# Swap by swap: a minibinder for methylmalonyl-CoA epimerase

The target was methylmalonyl-CoA epimerase.

Target sequence: MITGLDHVAIAVKNLEETVRLYETVLGLKAERIEPFPPQKVKVAIFRLGETKIELISPMSPESTVARFLEKRGEGLHHIAIQVDNLEETLEILKAKGVKLVDEKPRLGVEGVKVAFIHPKSMSGVLVELCQKH

Starting minibinder: SEKLIEELIYILTKIYETLRIIYRLLNGEEGGGGGEGAREAVKLMLKDALEYLNYYLEEAVKVIKKIMQ

Predicted starting complex, target first:
């Protein structure tokens, strides 16, 4: 079932500039910036113990993150929750009538299986479910 | 240059890792059950993996062209 908090993702306009800001303010070093082609974003990760902060920015105007920035500006994009069995969790949520963005698993960061819960079912918060490895 | 060679090695490593994911998906190692829903999930994840592969292949070509200049 749920096993922990995986990350908090923050949408930003200028990834490199924001990485420098967070490194300066928090005294942390970001990992290598990685592309995330299926969602057309770049990601910078700050590890905080067993969880992470992910800074995300669009690689193209077609990214949903580009639309998020246009409509909402910079800020919290989603939270990600670890589950021990993603497929089982998705079936349980469907049976409860939860609205899902992804009814089937997709490949997320680091090749991890993921699926998003629609914000309508989570009080306006986009929630990602990540398969624990 | 050494930097371009290191970048190419990194990209080739990402291609290899993506191919390993594709292999596991095709052999049923990631799909969980054998039902109709599991096969559809595998297809979607294969599409995602192919987008990674295409991206890194294009990046590899760009780096090789820079090395050859």
């Amino acid at each position: 079932m749920i096993t922990g908090l995986d990350h908090v993702a923050i949408a930003v306009k200028n990834l490199e500039e924001t990485v420098r800001l967070y490194e300066t303010v928090l005294g942390l070093k970001a990992e290598r910036i990685e592309p995330f082609p299926p969602q057309k974003v770049k990601v910078a990760i700050f590890r905080l113990g067993e969880t992470k902060i992910e800074l995300i920015s669009p690689m193209s105007p077609e990214s949903t993150v580009a639309r998020f920035l246009e409509k909402r500006g910079e800020g919290l994009h989603h939270i990600a929750i670890q589950v021990d069995n993603l497929e089982e969790t998705l079936e349980i949520l469907k049976a409860k009538g939860v609205k899902l963005v992804d009814e089937k698993p997709r490949l997320g960061v680091e090749g991890v299986k993921v699926a998003f819960i629609h914000p309508k079912s989570m009080s306006g918060v986009l929630v990602e479910l990540c398969q624990k490895h | 240059s050494e930097k371009l060679i290191e970048e190419l090695i990194y990209i080739l490593t990402k291609i290899y890792e993506t191919l390993r994911i594709i292999y596991r998906l095709l052999n049923g190692e990631e799909g969980g059950g054998g039902g109709e829903g599991a096969r559809e999930a595998v297809k979607l994840m294969l599409k995602d993996a192919l987008e990674y592969l295409n991206y890194y292949l294009e990046e590899a070509v760009k780096v090789i062209k820079k090395i050859m200049q």

All structures here were modelled, and every effect on binding is a prediction, not a measurement.

## 1. M45W

The M45W variant was predicted to bind worse than the starting design. Met45, in the binder's second helix, had rested against target Pro105, Arg106, Leu107 and Lys113. Tryptophan kept these neighbours and added a hydrogen bond to the Pro105 backbone, while binder Tyr52 reached target Val109.

However, binder Glu30, Ala41 and Leu44 lost their contacts with target Lys113, Pro105 and Arg106, respectively, and binder Glu17 came near the like-charged target Glu110. The rigid indole probably fitted only at the expense of its surroundings. The starting sequence remained the working design.

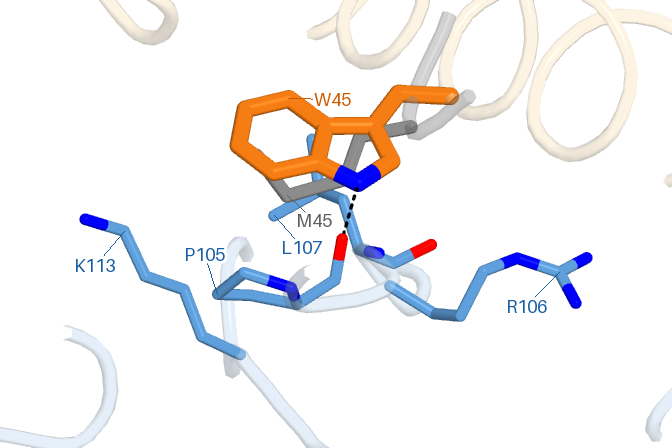
M45W beside target Pro105, Arg106, Leu107 and Lys113, with the old side chain in gray, the new one in orange and target residues in blue. Each close-up shows one of several predicted models, with close polar atoms joined by dashes; a bond that most other predictions lack is treated as absent in the text.

## 2. E51K

Computed binding stayed about level with E51K. In the second helix, Glu51 had touched target Pro38. Lysine extended that contact to Pro37, but also brought a positive charge close to target Arg106. The added packing and the repulsion may have cancelled out, and the swap was not kept.

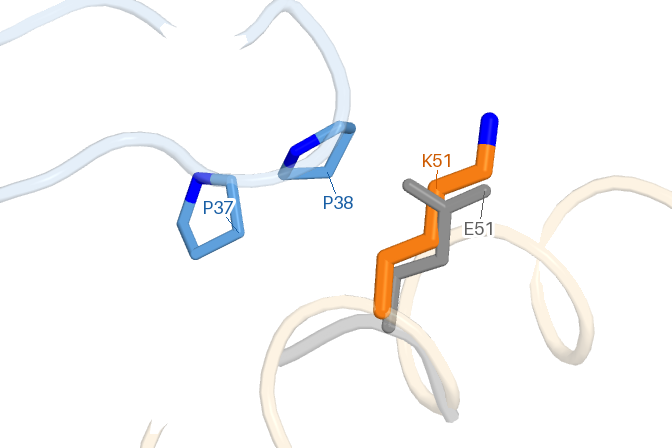
E51K with target Pro37 and Pro38.

## 3. Y10W+E40K

Y10W+E40K was predicted to be tolerated, with no clear gain. Tyr10, in the first helix, had leaned on target Arg32 and hydrogen-bonded to Glu34; tryptophan lay against both without that bond. In the second helix, Glu40 had only grazed target Lys104, and lysine found no lasting partner.

Elsewhere, binder Lys14 formed a salt bridge with target Glu110, and binder Ile21 met target Gly111. These gains may have offset the missing hydrogen bond. The working design was unchanged.

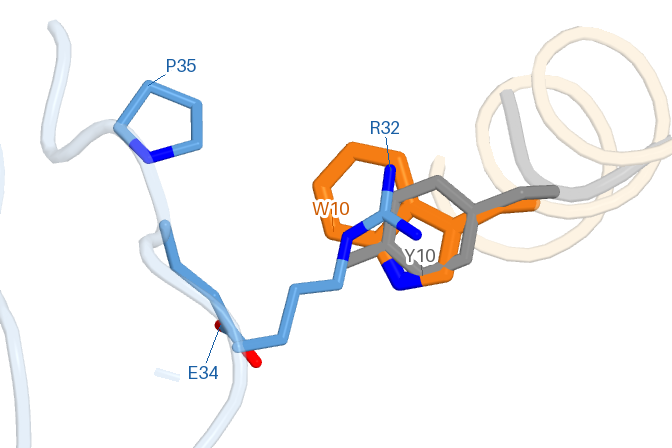
Y10W near target Arg32, Glu34 and Pro35.

## 4. M45W+Y56I

With M45W+Y56I, computed binding went down sharply. Both swaps lay in the second helix, where Met45 had met target Pro105 through Leu107 and Lys113, and Tyr56 had covered target Pro35. The variant could not be placed reliably on the target, so its contacts were unknown. Since M45W alone had cost less, replacing the flat ring at position 56 with a short, branched side chain probably added to the damage. Both swaps were dropped.

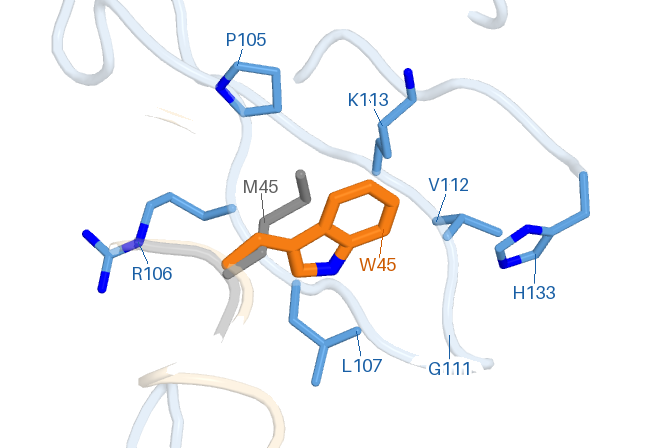
M45W among target residues including Pro105, Arg106, Leu107 and Lys113.

## 5. Y10W+G32E

Predicted affinity was about the same for Y10W+G32E. Trp10 again gave up the tyrosine's hydrogen bond and rested on target Arg32 and Glu34, while binder Lys14 now paired with Glu34. Position 32, in the binder's loop between the helices, made no persistent target contact as either glycine or glutamate, which may explain why the new charge mattered little. Neither swap was carried forward.

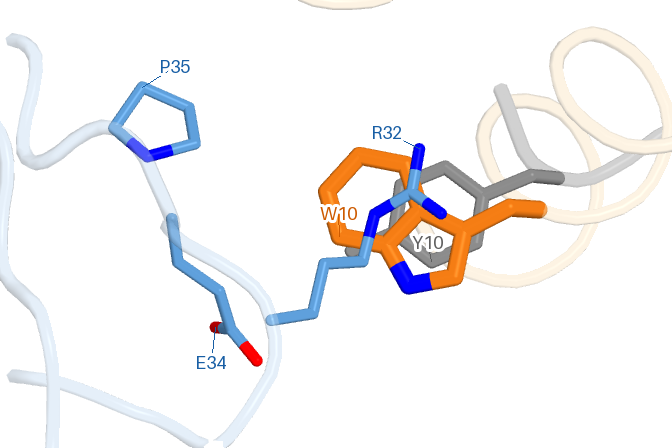
Y10W alongside target Arg32, Glu34 and Pro35.

## 6. G31V+Y56F

The G31V+Y56F variant was a better predicted binder. In the binder's loop, Gly31 had scarcely reached target Glu87, whereas valine settled against it, and neighbouring Gly32 gained a backbone hydrogen bond to the same residue. Valine adds surface and restricts the backbone, so it may have steadied this glycine-rich stretch. Phe56 kept the ring contact with target Pro35 without the hydroxyl.

Binder Lys14 also gained a salt bridge to target Glu34, while binder Tyr10 lost its hydrogen bond there. Binder Asp48 lost its packing against target Arg106 but stayed salt-bridged to it. Neither swap was tested alone, so the credit could not be divided. Both entered the working design.

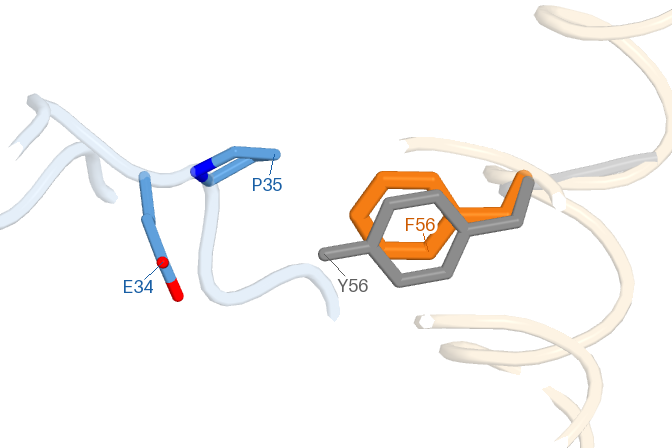
Y56F next to target Glu34 and Pro35.

## 7. E30K

E30K lowered predicted affinity relative to the new working design. Loop residue Glu30 had made a backbone hydrogen bond with target Lys113, and Lys30 held no stable contact with the target. A backbone bond need not depend on the side chain, but a positive charge may have discouraged the loop from approaching the target's lysine. Glu30 was retained.

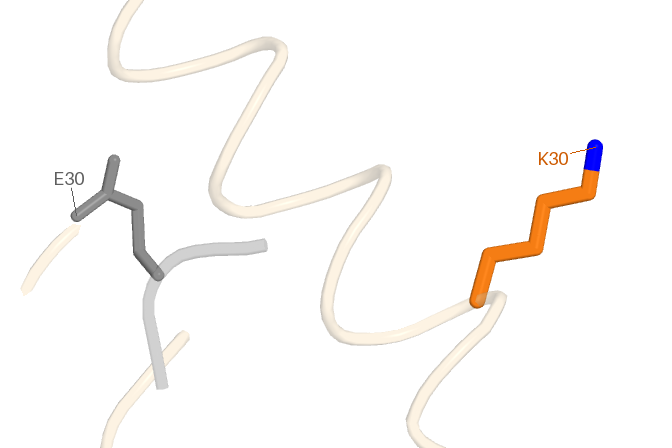
E30K, with the old binder overlaid on the new pose and no target residue near enough to be drawn.

## 8. D48N

D48N was predicted to be severely damaging. From the second helix, Asp48 had formed a salt bridge with target Arg106, hydrogen-bonded to the Leu107 backbone, and nestled against Pro38 and Leu107. No trustworthy arrangement of the complex emerged with asparagine. Because asparagine is nearly the same size but neutral, the result suggested that the charged carboxylate was what this site needed. The swap was discarded.

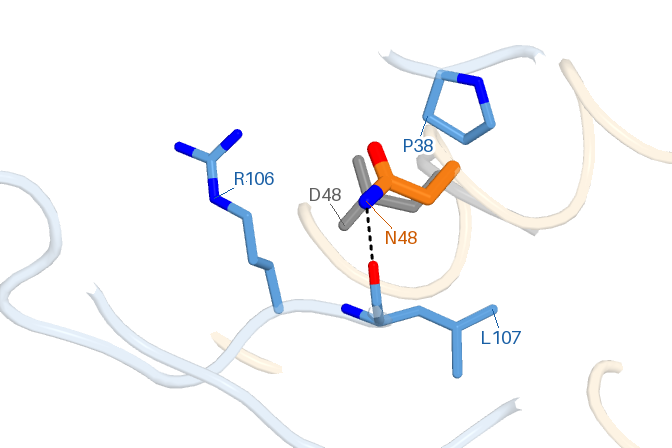
D48N with target Pro38, Arg106 and Leu107.

## 9. A41M+F56M

Computed binding went down with A41M+F56M, both in the second helix. Ala41 had sat against target Pro105, and methionine reached Glu87 and Lys113 as well. Met56, however, only brushed target Pro35, which the phenyl ring had covered.

Binder Tyr10 regained its hydrogen bond to target Glu34, binder Ile21 touched target Gly111, and binder Glu51 shifted from target Pro38 to Pro37. Losing the ring may have outweighed the new contacts, or the larger residue at 41 may itself have fitted poorly. Neither swap was kept.

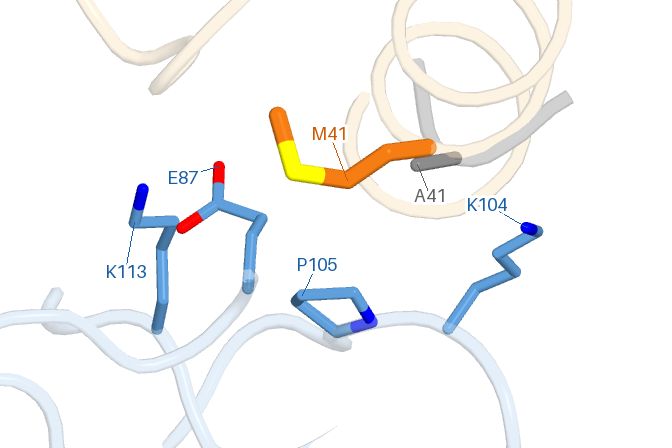
A41M amid target Glu87, Lys104, Pro105 and Lys113.

## 10. Y10M+A41R

Y10M+A41R made a far poorer predicted binder. Met10 stayed on target Arg32 but lacked the tyrosine's contact with Glu34. Arg41 touched target Lys104 in addition to Pro105, and binder Glu51 came away from target Pro38. Reduced coverage at position 10 and a bulky positive side chain beside a target lysine were both plausible causes, but their effects could not be separated. The working design stood.

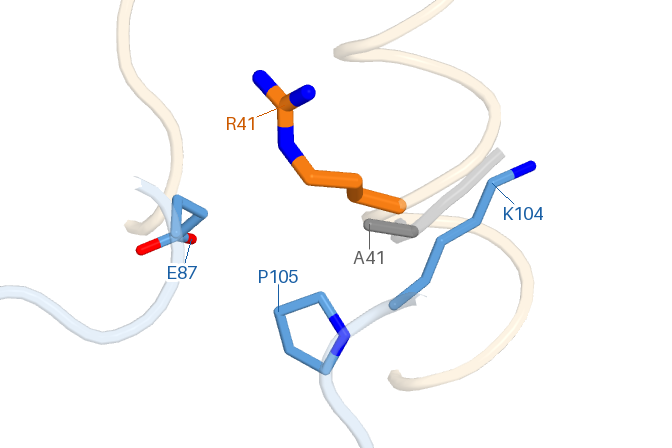
A41R near target Glu87, Lys104 and Pro105.

## 11. D48V

Predicted affinity was much lower with D48V. Valine could reproduce neither the aspartate's salt bridge to target Arg106 nor its side-chain hydrogen bonding, and the variant's position on the target was too uncertain to interpret. With polar and nonpolar replacements both faring badly, the case for a negative charge here grew stronger. Asp48 stayed.

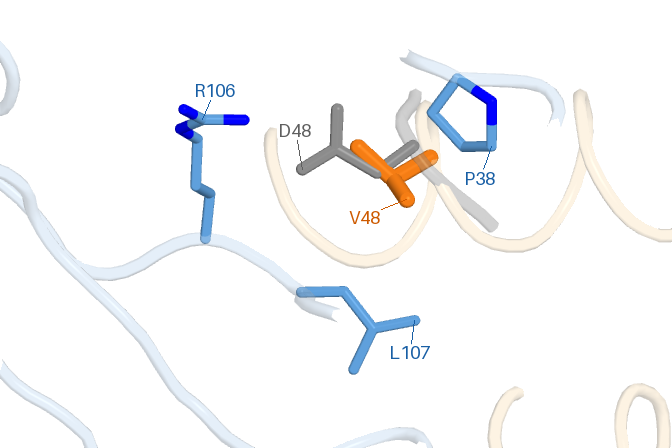
D48V beside target Pro38, Arg106 and Leu107.

## 12. E51I

Computed binding went up with E51I. Where glutamate had touched only target Pro38, isoleucine lay across Pro37 and Pro38. Lysine had reached the same prolines in variant 2 without a gain, so reach alone seemed insufficient. Isoleucine probably helped by covering the nonpolar rings without bringing a charge along. The swap joined the working design.

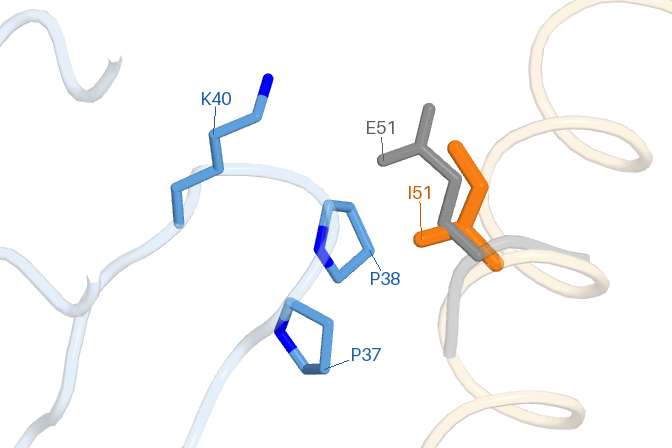
E51I with target Pro37, Pro38 and Lys40.

## 13. Y52M

Y52M was predicted to be advantageous. At this second-helix position, methionine touched target Phe36, Pro37 and Pro38, just as tyrosine had, so the contacts did not explain the gain. A flexible, nonpolar side chain may simply have followed the hydrophobic surface more closely. Met52 was carried forward with Val31, Ile51 and Phe56.

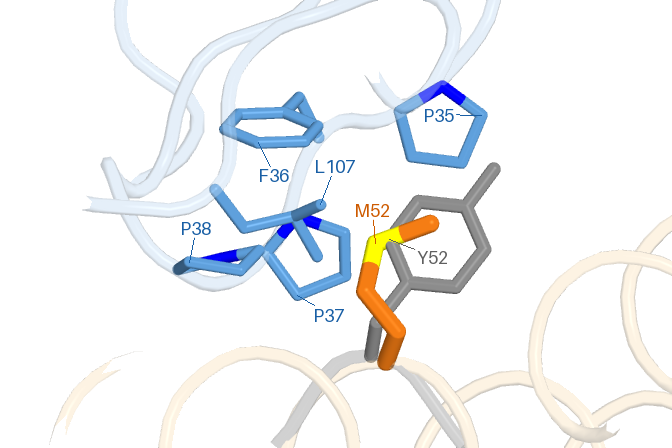
Y52M among target Pro35, Phe36, Pro37, Pro38 and Leu107.

## 14. K14R+M45N

The K14R+M45N variant was predicted to bind far worse. Lys14, in the first helix, had been salt-bridged to target Glu34, and Met45 had lain against target Pro105, Arg106 and Lys113. The new complex was not modelled with enough confidence to assign contacts. Arginine preserves charge, whereas asparagine puts a short polar group in place of a long hydrophobic one, so M45N was the likelier cause, though it was never tested alone. Both were set aside.

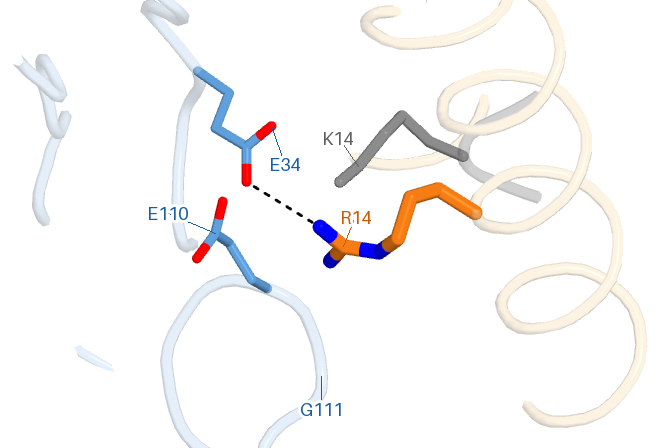
K14R near target Glu34, Glu110 and Gly111.

## 15. I21T+A49F

Computed binding fell steeply with I21T+A49F. Ile21, in the first helix, had pressed against target Leu107, and threonine lost that contact. In the second helix, Phe49 met Leu107 where alanine had only skimmed it, and binder Met45 also reached that leucine.

Meanwhile, binder Val31 and Gly32 let go of target Glu87, and binder Ala41 left target Pro105. The large ring may have tilted the binder, or threonine may have removed a needed hydrophobic support. Neither swap was adopted.

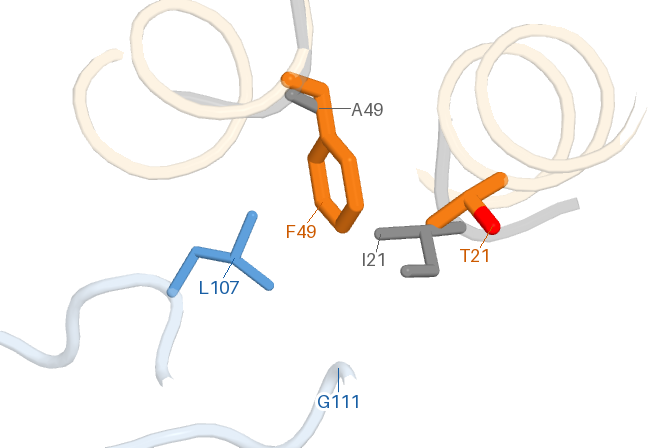
I21T+A49F with target Leu107 and Gly111.

## 16. Y10W+G32K

Y10W+G32K left predicted affinity essentially unchanged. Tryptophan covered target Arg32 and Glu34 as tyrosine had, and binder Lys32 preserved the glycine's backbone hydrogen bond to target Glu87. Together with variants 3 and 5, this suggested that either aromatic ring served at binder position 10, and that the side chain at 32 mattered little. The working design kept Tyr10 and Gly32.

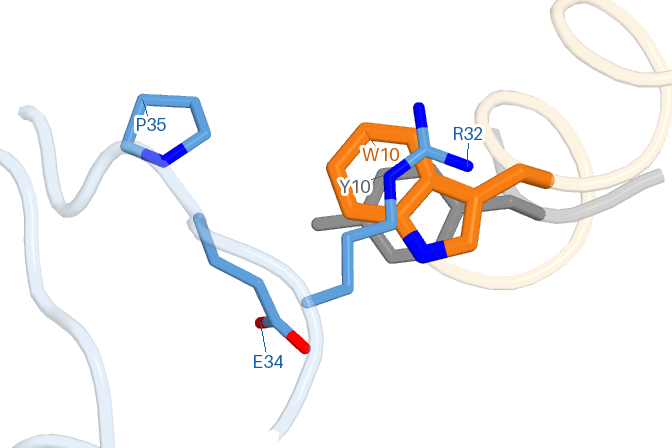
Y10W beside target Arg32, Glu34 and Pro35.

## 17. A41S

A41S gave a poorer predicted binder. The alanine methyl had fitted against target Pro105, whereas serine made only glancing contact with Lys104 and Pro105. The size change was small, so the likely problem was a polar hydroxyl facing a nonpolar ring. Ala41 was retained.

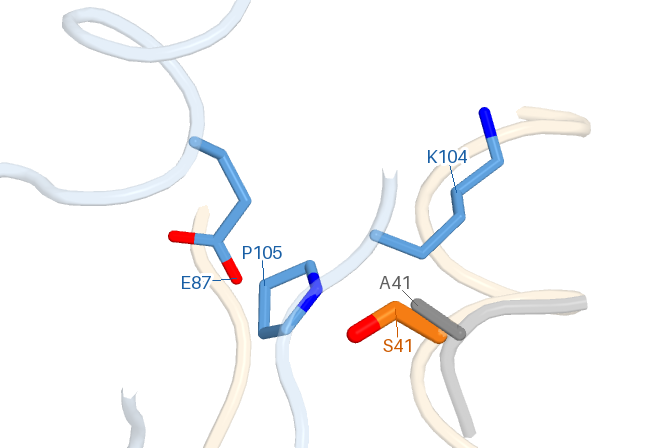
A41S next to target Glu87, Lys104 and Pro105.

## 18. M45W

On the current working design, M45W was predicted to be highly damaging. Tryptophan kept the methionine's contacts with target Arg106 and Lys113 but exchanged Pro105 for Leu107. Binder Ile21 lost its hold on that leucine, and binder Gly32 lost its backbone hydrogen bond to target Glu87. As in variant 1, the extra bulk appeared to disturb contacts beyond its own site. The swap was rejected.

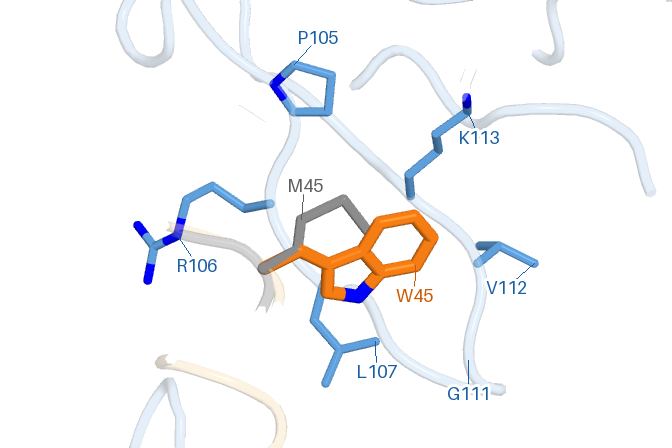
M45W among target Pro105, Arg106, Leu107, Gly111, Val112 and Lys113.

## The final design

The best design was variant 13, carrying G31V+E51I+Y52M+Y56F. It was predicted to bind far better than the start, and its interface was modelled with confidence.

Final sequence: SEKLIEELIYILTKIYETLRIIYRLLNGEEVGGGGEGAREAVKLMLKDALIMLNYFLEEAVKVIKKIMQ

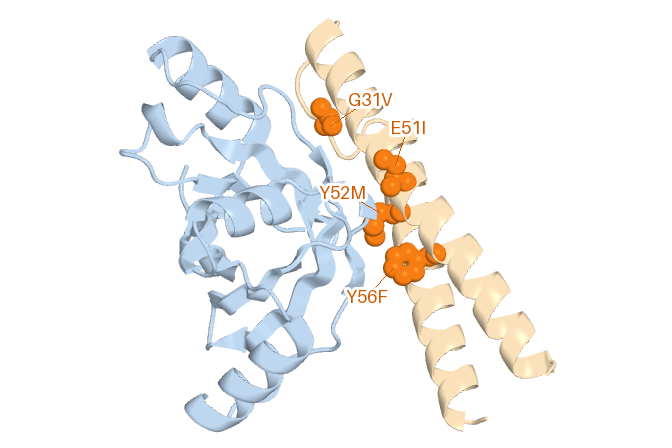
The whole final complex, with the target in pale blue, the binder in pale orange and the side chains changed by G31V+E51I+Y52M+Y56F as orange spheres.

## What this target wants from a binder

The predictions favored a largely nonpolar second helix built around a charged anchor, Asp48, which engaged target Arg106 and the Leu107 backbone. On one side, small Ala41, Leu44 and flexible Met45 fitted against target Lys104 through Arg106, with Met45 also reaching Lys113. On the other, Ile51, Met52, Tyr55 and Phe56 covered the target's proline-rich stretch from Pro35 to Pro38. Nonpolar, nonaromatic side chains at 51 and 52 each raised computed binding, while an aromatic ring seemed preferable at 56. Leu44 and Tyr55 were never varied.

The first helix supplied salt bridges from Glu7 to target Arg32 and from Lys14 to target Glu34, an aromatic residue at 10 against that same pair, and hydrophobic Ile21 against target Leu107. In the binder's loop, the favored arrangement had Glu30 bonded to target Lys113, with Val31 and the backbone at 32 meeting target Glu87.

The predictions argued against removing the charge at binder position 48, and against tryptophan at 45, serine at 41 or lysine at 30. With less certainty, because the swaps came in pairs, they also disfavored large residues at 41 or 49, polar ones at 21 or 45, and loss of the ring at 10 or 56. A larger side chain that gained local contacts while loosening others was generally a poor trade.